# Fitting a nanobody to the helices and loops of Adeh_1087

On the UPF0235 protein Adeh_1087 from *Anaeromyxobacter dehalogenans*, two helices and their adjoining loops form a surface of mostly small or aliphatic residues, along with a glutamate and two arginines. This was the surface covered by the binder, a 124-residue nanobody (VHH).

Target sequence: MAWARDEGGAAVLEILVQPRASRTRAVGEHDGRLKIQLAAPPVDGAANAALVEFLAVALGVRRADVALLRGEAGRRKTVRVAGITAAAAVAALAP

Starting nanobody: QVQLVESGGGLVQAGGSLRLSCAASGFNARVGPMGWYRQAPGKQRELVAAILRDGSTEYGDSVKGRFTISRGNAKNTVYLQMNSLSVEDTAVYYCARLVSGGKDYYKTDPDDYWGQGTQVTVSS

In silico complex, binder last:
Amino acid sequence: MAWARDEGGAAVLEILVQPRASRTRAVGEHDGRLKIQLAAPPVDGAANAALVEFLAVALGVRRADVALLRGEAGRRKTVRVAGITAAAAVAALAP
Amino acid sequence: QVQLVESGGGLVQAGGSLRLSCAASGFNARVGPMGWYRQAPGKQRELVAAILRDGSTEYGDSVKGRFTISRGNAKNTVYLQMNSLSVEDTAVYYCARLVSGGKDYYKTDPDDYWGQGTQVTVSS
Repeated sequence: MAWARDEGGAAVLEILVQPRASRTRAVGEHDGRLKIQLAAPPVDGAANAALVEFLAVALGVRRADVALLRGEAGRRKTVRVAGITAAAAVAALAP
Repeated sequence: QVQLVESGGGLVQAGGSLRLSCAASGFNARVGPMGWYRQAPGKQRELVAAILRDGSTEYGDSVKGRFTISRGNAKNTVYLQMNSLSVEDTAVYYCARLVSGGKDYYKTDPDDYWGQGTQVTVSS
């Protein structure tokens, strides 16, 4: 998948968030990124916290294993997830 | 939100069998490690069985050869088949969603999620 790659024992994910959704879910690839709808307001801290929680649950890792590398402000995010392969992340998140 | 709901517990005679089910919601139970644990009165919670992301399984020493963990194909469900039950198997059985990444499933993790448990009572 274009939105996930392996890097040093972690998966790096390229994500496009859509806040103010009725549900939090991954909805598929959009322009080289995994689009994730968030049931969170479009405030950067709330959206970032919701994204971290969603990925930790979906990928079966600790919240501490999920780090936002880029895009703390804005909808395009780059996330590193320690302890998981890109293939496993794709299997967990692809629709 | 993550929920795990155990069912299938009850009273069974020694030598009998029981099948526990764990219905998962709020996550895909197939893509991460899942487990069954049990706690008898006065004892610490102990690993019964775990099924890993790749489908491999691990068992507690006292249940090897008698118990089998499996995943439901289409139902977001994990099962525990318990055969040749004895009084020592009496406990509350808990389903768990386990965090992955280099840990020993005999130890629990604060980020694991737990069901409320189902009682299994084995009478002689």

All structures and binding effects here are a prediction model's best guesses, and none was measured. Numbering runs sequentially along each chain and follows no antibody scheme.

Each variant made substitutions in the running best and was compared with it. Residues belong to the binder unless marked as the target's. The starting design had no reliably predicted position on the target, so its contacts were unknown.

## The CDR1 and CDR3 loops

V99->Y + G101->Y placed two tyrosines in CDR3, at positions with no known partners. The predicted effect on binding was unfavorable. The variant's position also remained uncertain, so although tyrosine is common in antibody interfaces, no contact could be assigned to either ring.

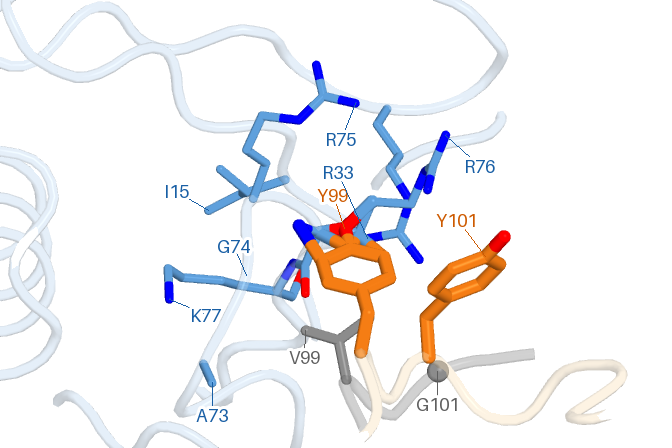
V99->Y + G101->Y near target R33, R75 and R76, with the old binder laid onto the new pose, old side chains in gray, new ones in orange and target residues in blue. Dashes in these pictures mark polar contacts in a single prediction; the text counts only contacts that most of the models share.

V31->L + Y113->I lengthened an aliphatic side chain in CDR1 and removed an aromatic ring and its hydroxyl from CDR3. With these in place, the modelled binder appeared to underperform the running best. No dependable arrangement emerged to show which substitution mattered.

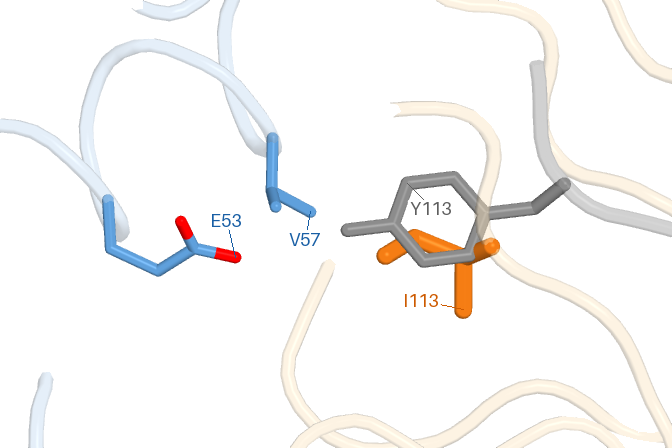
Y113->I beside target E53 and V57.

V99->T + D111->Y made position 99 more polar at similar size and exchanged a negative charge for a ring. Per the model, binding moved downward relative to the running best. The docking was too uncertain to supply a reason.

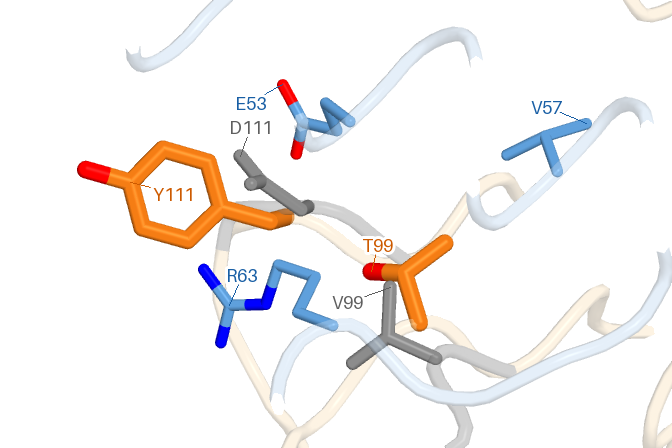
V99->T + D111->Y near target E53, V57 and R63, with the old binder laid onto the new pose.

V31->F + V99->F enlarged a valine in each loop to phenylalanine. Versus the running best, this variant was predicted to be the weaker binder. The extra hydrophobic surface did not settle it onto the target.

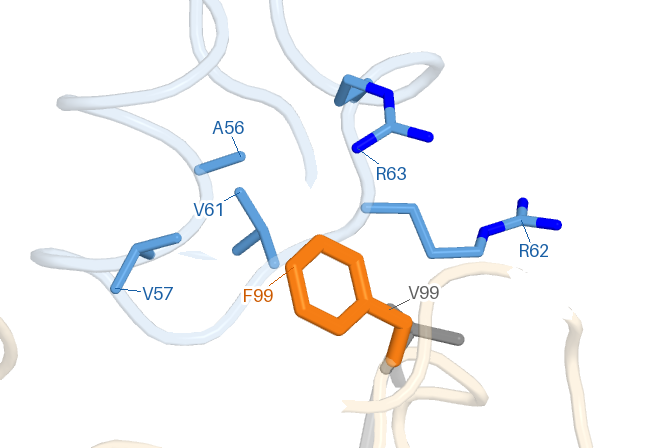
V99->F near target A56, V57 and R62, with the old binder overlaid on the new pose.

## CDR3 from S100 to D111

S100->T + D111->N added a methyl group at one position and neutralized the other. The variant's computed affinity decreased. Its placement stayed unresolved, leaving the cost of these conservative changes unexplained.

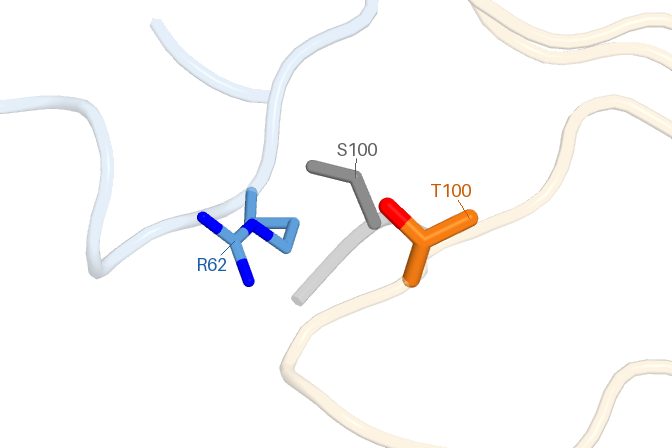
S100->T beside target R62, with the old binder overlaid on the new pose.

D109->Y + D111->Q removed two negative charges from CDR3. The prediction was unfavorable, again without trustworthy contacts. Every replacement of D111 had now accompanied a setback, but always alongside another substitution, so the aspartate's importance was only a possibility.

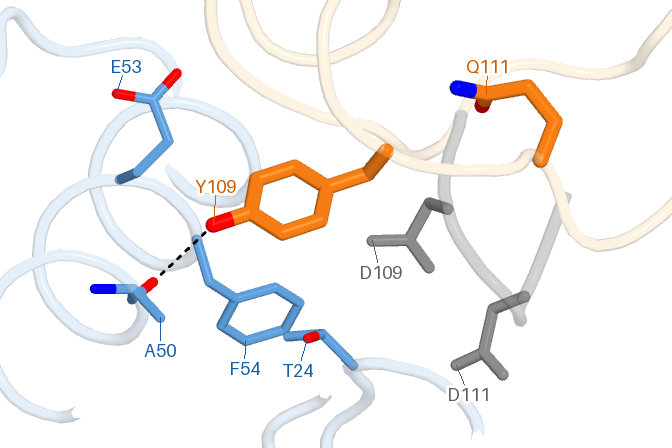
D109->Y + D111->Q near target T24, E53 and F54, with the old binder laid onto the new pose.

## Position 31 and the other loops

V31->S + V99->W put a small polar residue in CDR1 and the largest aromatic in CDR3, where neither valine had known contacts. With this pair, the binder appeared in the model to fall short of the running best. It found no convincing position that could explain why.

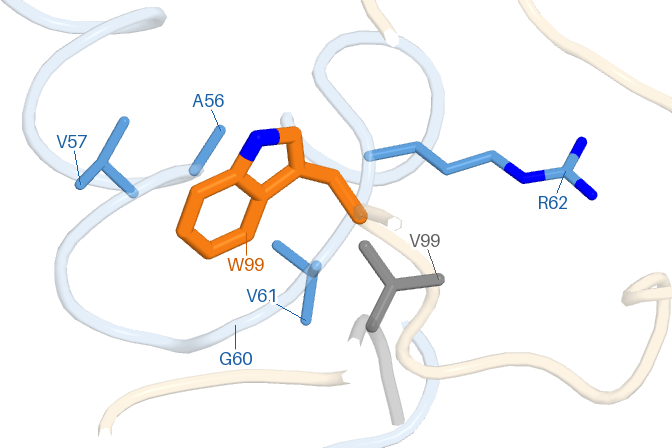
V99->W near target A56, V57, G60, V61 and R62.

V31->F + E58->K combined a CDR1 ring with a charge reversal in CDR2, again at positions without known partners. Per the model, binding moved upward, and this variant became the running best.

The binder now had a credible pose, with F31 resting against target A92 and K58 making no lasting target contact. Alanine's small side chain leaves room for a hydrophobic group to approach a helix, which may have helped. Yet F31 had also appeared in an unfavorable pair, so the ring alone could not take the credit.

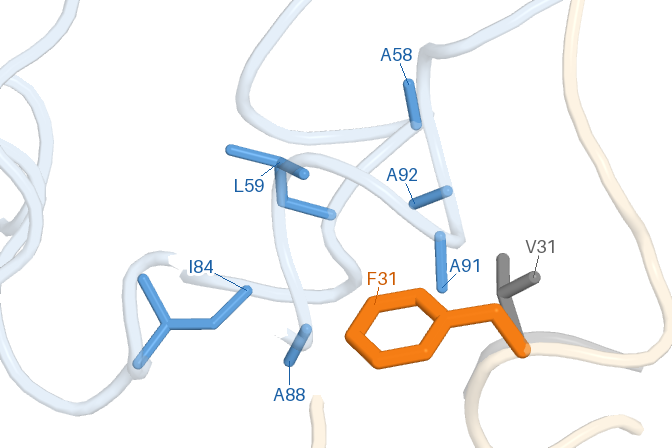
V31->F among target L59, I84, A88 and A92.

F31->V + Y106->S removed the ring touching target A92 and a CDR3 tyrosine that had no regular partner. Versus the running best, the variant was predicted to be about an equally good binder, and it was not carried forward.

V31 touched target L59 and A92. R97 and Y113 gained hydrogen bonds to the target's A56 backbone and E53, respectively, while contacts from Q1, V2 and F27 were lost. These changes may have balanced out. Keeping a pose with the original valine also hinted that K58 mattered.

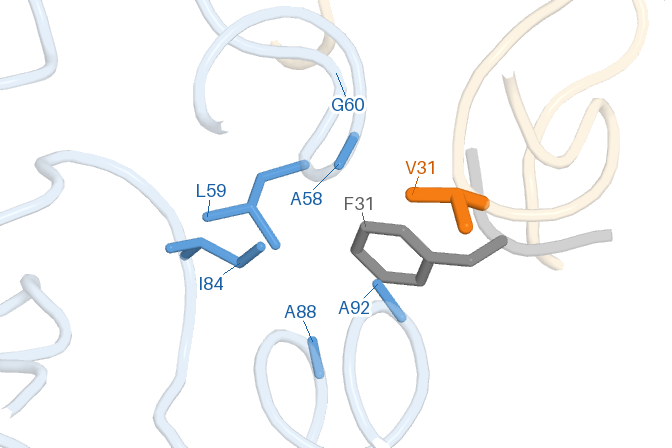
F31->V among target L59, I84, A88 and A92.

V99->F + G102->R enlarged a valine lying against target V61 and R62 and a glycine with no persistent contact. Predicted affinity decreased sharply, and the pose became unreliable. The ring may have crowded the target loop, or the new arginine may have been repelled by target R62.

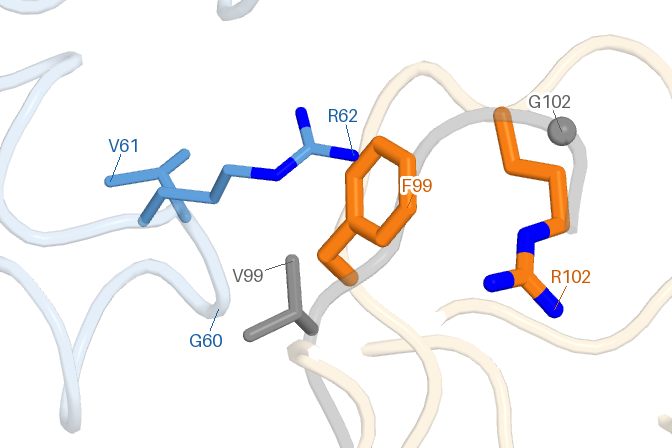
V99->F + G102->R near target G60, V61 and R62.

F31->I + T108->P exchanged the ring on target A92 for a branched aliphatic group and replaced a CDR3 threonine that had no stable partner. The predicted effect was strongly favorable, and both substitutions joined K58 in the running best.

I31 still met target A92, but the binder shifted. P33 reached target G60, R53 hydrogen-bonded to the backbone of target L59, and V99 met target A56, while Q1 and V2 gave up contacts. Isoleucine may have allowed a better seating. P108, which made no consistent contact, may have stiffened CDR3 by restricting its backbone.

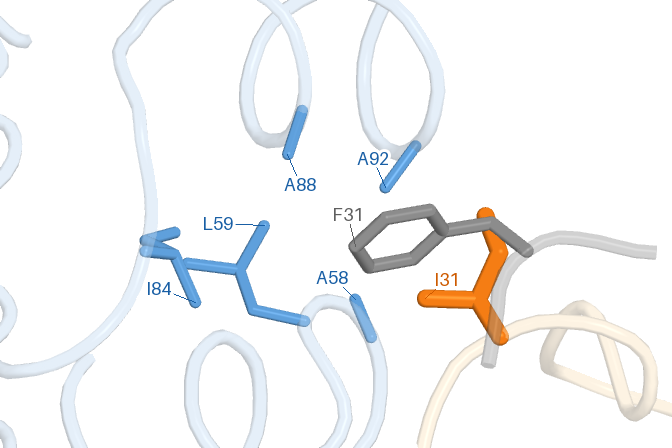
F31->I among target A58, L59, I84, A88 and A92.

## The edge of the interface and beyond

G32->R + Y105->W enlarged residues that only grazed target G60 and R62, respectively. With them in place, the modelled binder appeared to underperform the running best by a wide margin.

It adopted a different pose, in which R32 lay against target A92 and hydrogen-bonded to the backbone of target A94, while W105 brushed target V57. Glycine's small size or flexibility may have been needed for the earlier fit. New contacts need not repay the loss of an existing arrangement.

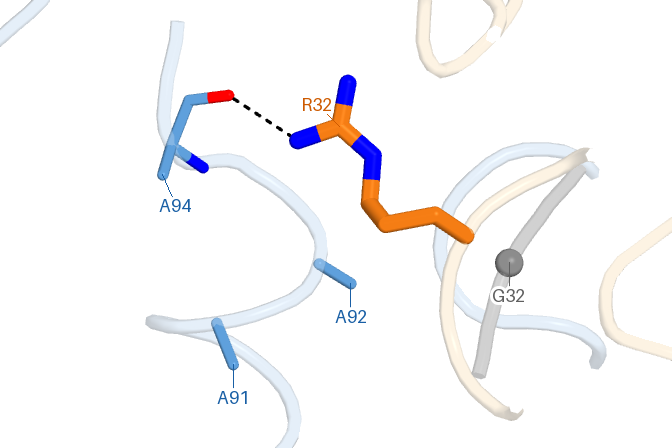
G32->R near target A91, A92 and A94, with the old binder laid onto the new pose.

K58->E + P108->T restored two starting residues at positions that had no sustained contact with the target. Per the model, binding moved steeply downward, and the binder lost its defined position.

Only I31 now distinguished it from the start, so isoleucine alone was insufficient, and K58, P108 or both were contributing. Direct contacts did not explain this, though loop shape and overall charge were plausible causes.

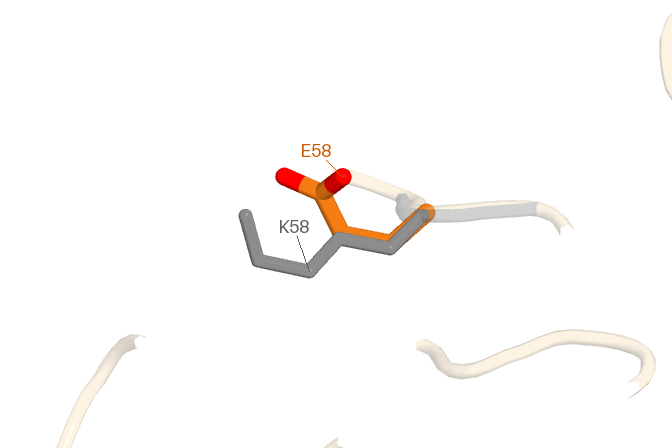
K58->E, with the variant laid onto the earlier design's pose and no target residue near enough to draw.

## The target's stretch from E53 to R63

P33->L + S100->Q replaced the proline against target G60 and a serine that hydrogen-bonded to target R63 and, through its own backbone, to target R62. Versus the running best, this variant was predicted to be much the weaker binder.

The pose shifted, L33 had no steady partner, and Q100 instead formed a backbone-to-backbone hydrogen bond with target G60. F27 lost its contact with target V57, and V99 left target A56 and V57. The longer side chains probably fitted this close approach poorly, despite some new contacts elsewhere.

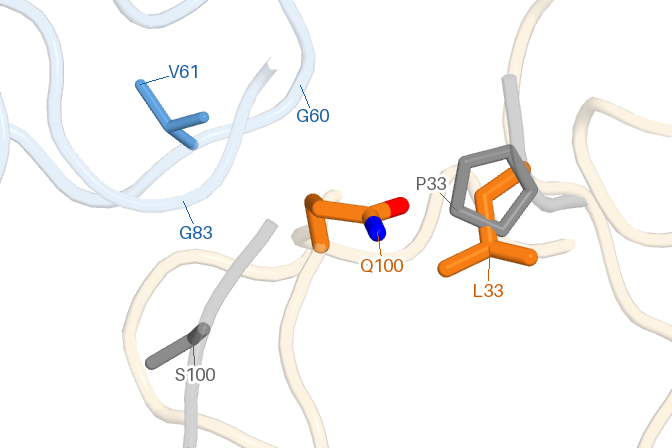
P33->L + S100->Q near target G60, V61 and G83, with the old binder laid onto the new pose.

P33->S + Y113->N changed the same proline and a tyrosine that lay across target E53 and V57 while hydrogen-bonding to that glutamate. Computed affinity decreased greatly, and no reliable pose remained. Both replacements were small and polar, so lost nonpolar contact was a likely cause.

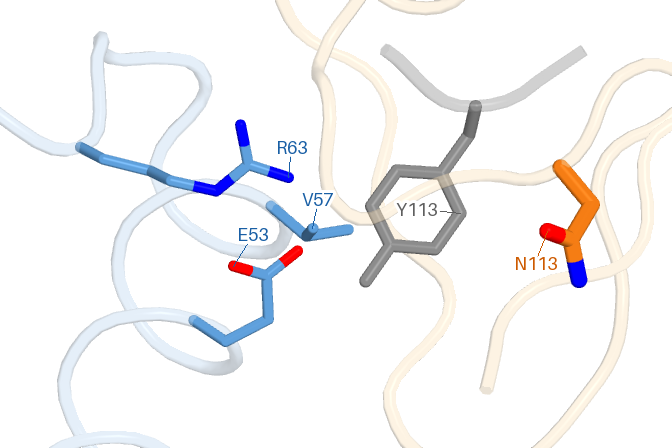
Y113->N near target E53, V57 and R63, with the variant laid onto the earlier design's pose.

R97->Y + V99->D altered two more contact residues. R97 had hydrogen-bonded to the backbone of target V57, while V99 had touched target A56 and V57 and paired its backbone with that of target R63. The predicted effect was strongly unfavorable, and the binder could no longer be placed with confidence. Tyrosine may have failed to replace arginine's hydrogen bond, and aspartate would probably be costly to bury against nonpolar residues.

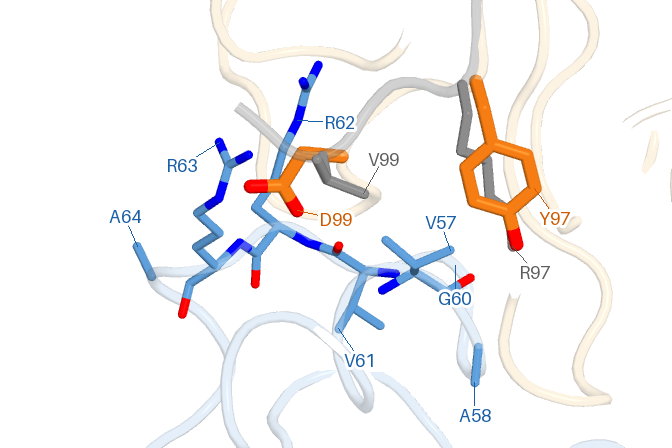
R97->Y + V99->D near target V57, V61, R62 and R63, with the variant laid onto the earlier design's pose.

## The whole interface

The overall best design carried V31->I + E58->K + T108->P and was predicted to bind far better than the start.

Final nanobody: QVQLVESGGGLVQAGGSLRLSCAASGFNARIGPMGWYRQAPGKQRELVAAILRDGSTKYGDSVKGRFTISRGNAKNTVYLQMNSLSVEDTAVYYCARLVSGGKDYYKPDPDDYWGQGTQVTVSS

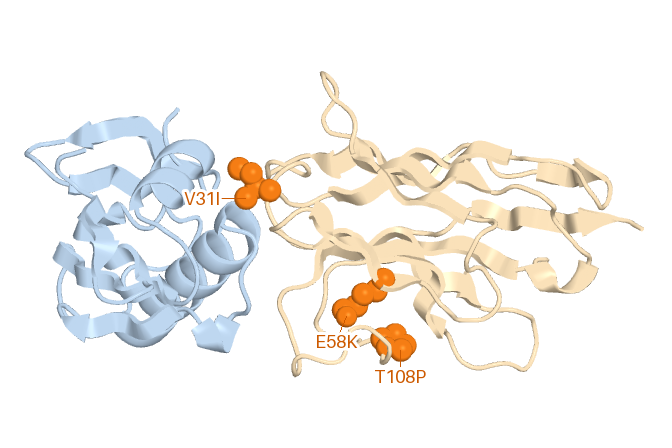
The final complex, with the target in pale blue, the binder in pale orange and the side chains that differ from the start as orange spheres.

The predictions favored compact nonpolar side chains against this target's small residues: I31 at target A92, P33 at target G60, and V99 at target A56 and V57. The aromatic F27 and Y113 also covered target V57.

Hydrogen bonds completed the modelled interface. R53 and R97 reached the backbone of target L59 and V57, respectively, and Y113 bonded to target E53. The backbones of S100 and G102 held target R62, while the S100 side chain and D111 backbone held target R63.

The predictions also favored keeping K58 and P108, although neither steadily touched the target. They disfavored variants with aromatic or polar residues at 99, larger residues at 32, 100 or 102, or replacements of P33, R97, D111 or Y113. Because the substitutions came in pairs, these are cautions and not verdicts on single residues, with the most repeated evidence supporting valine at 99.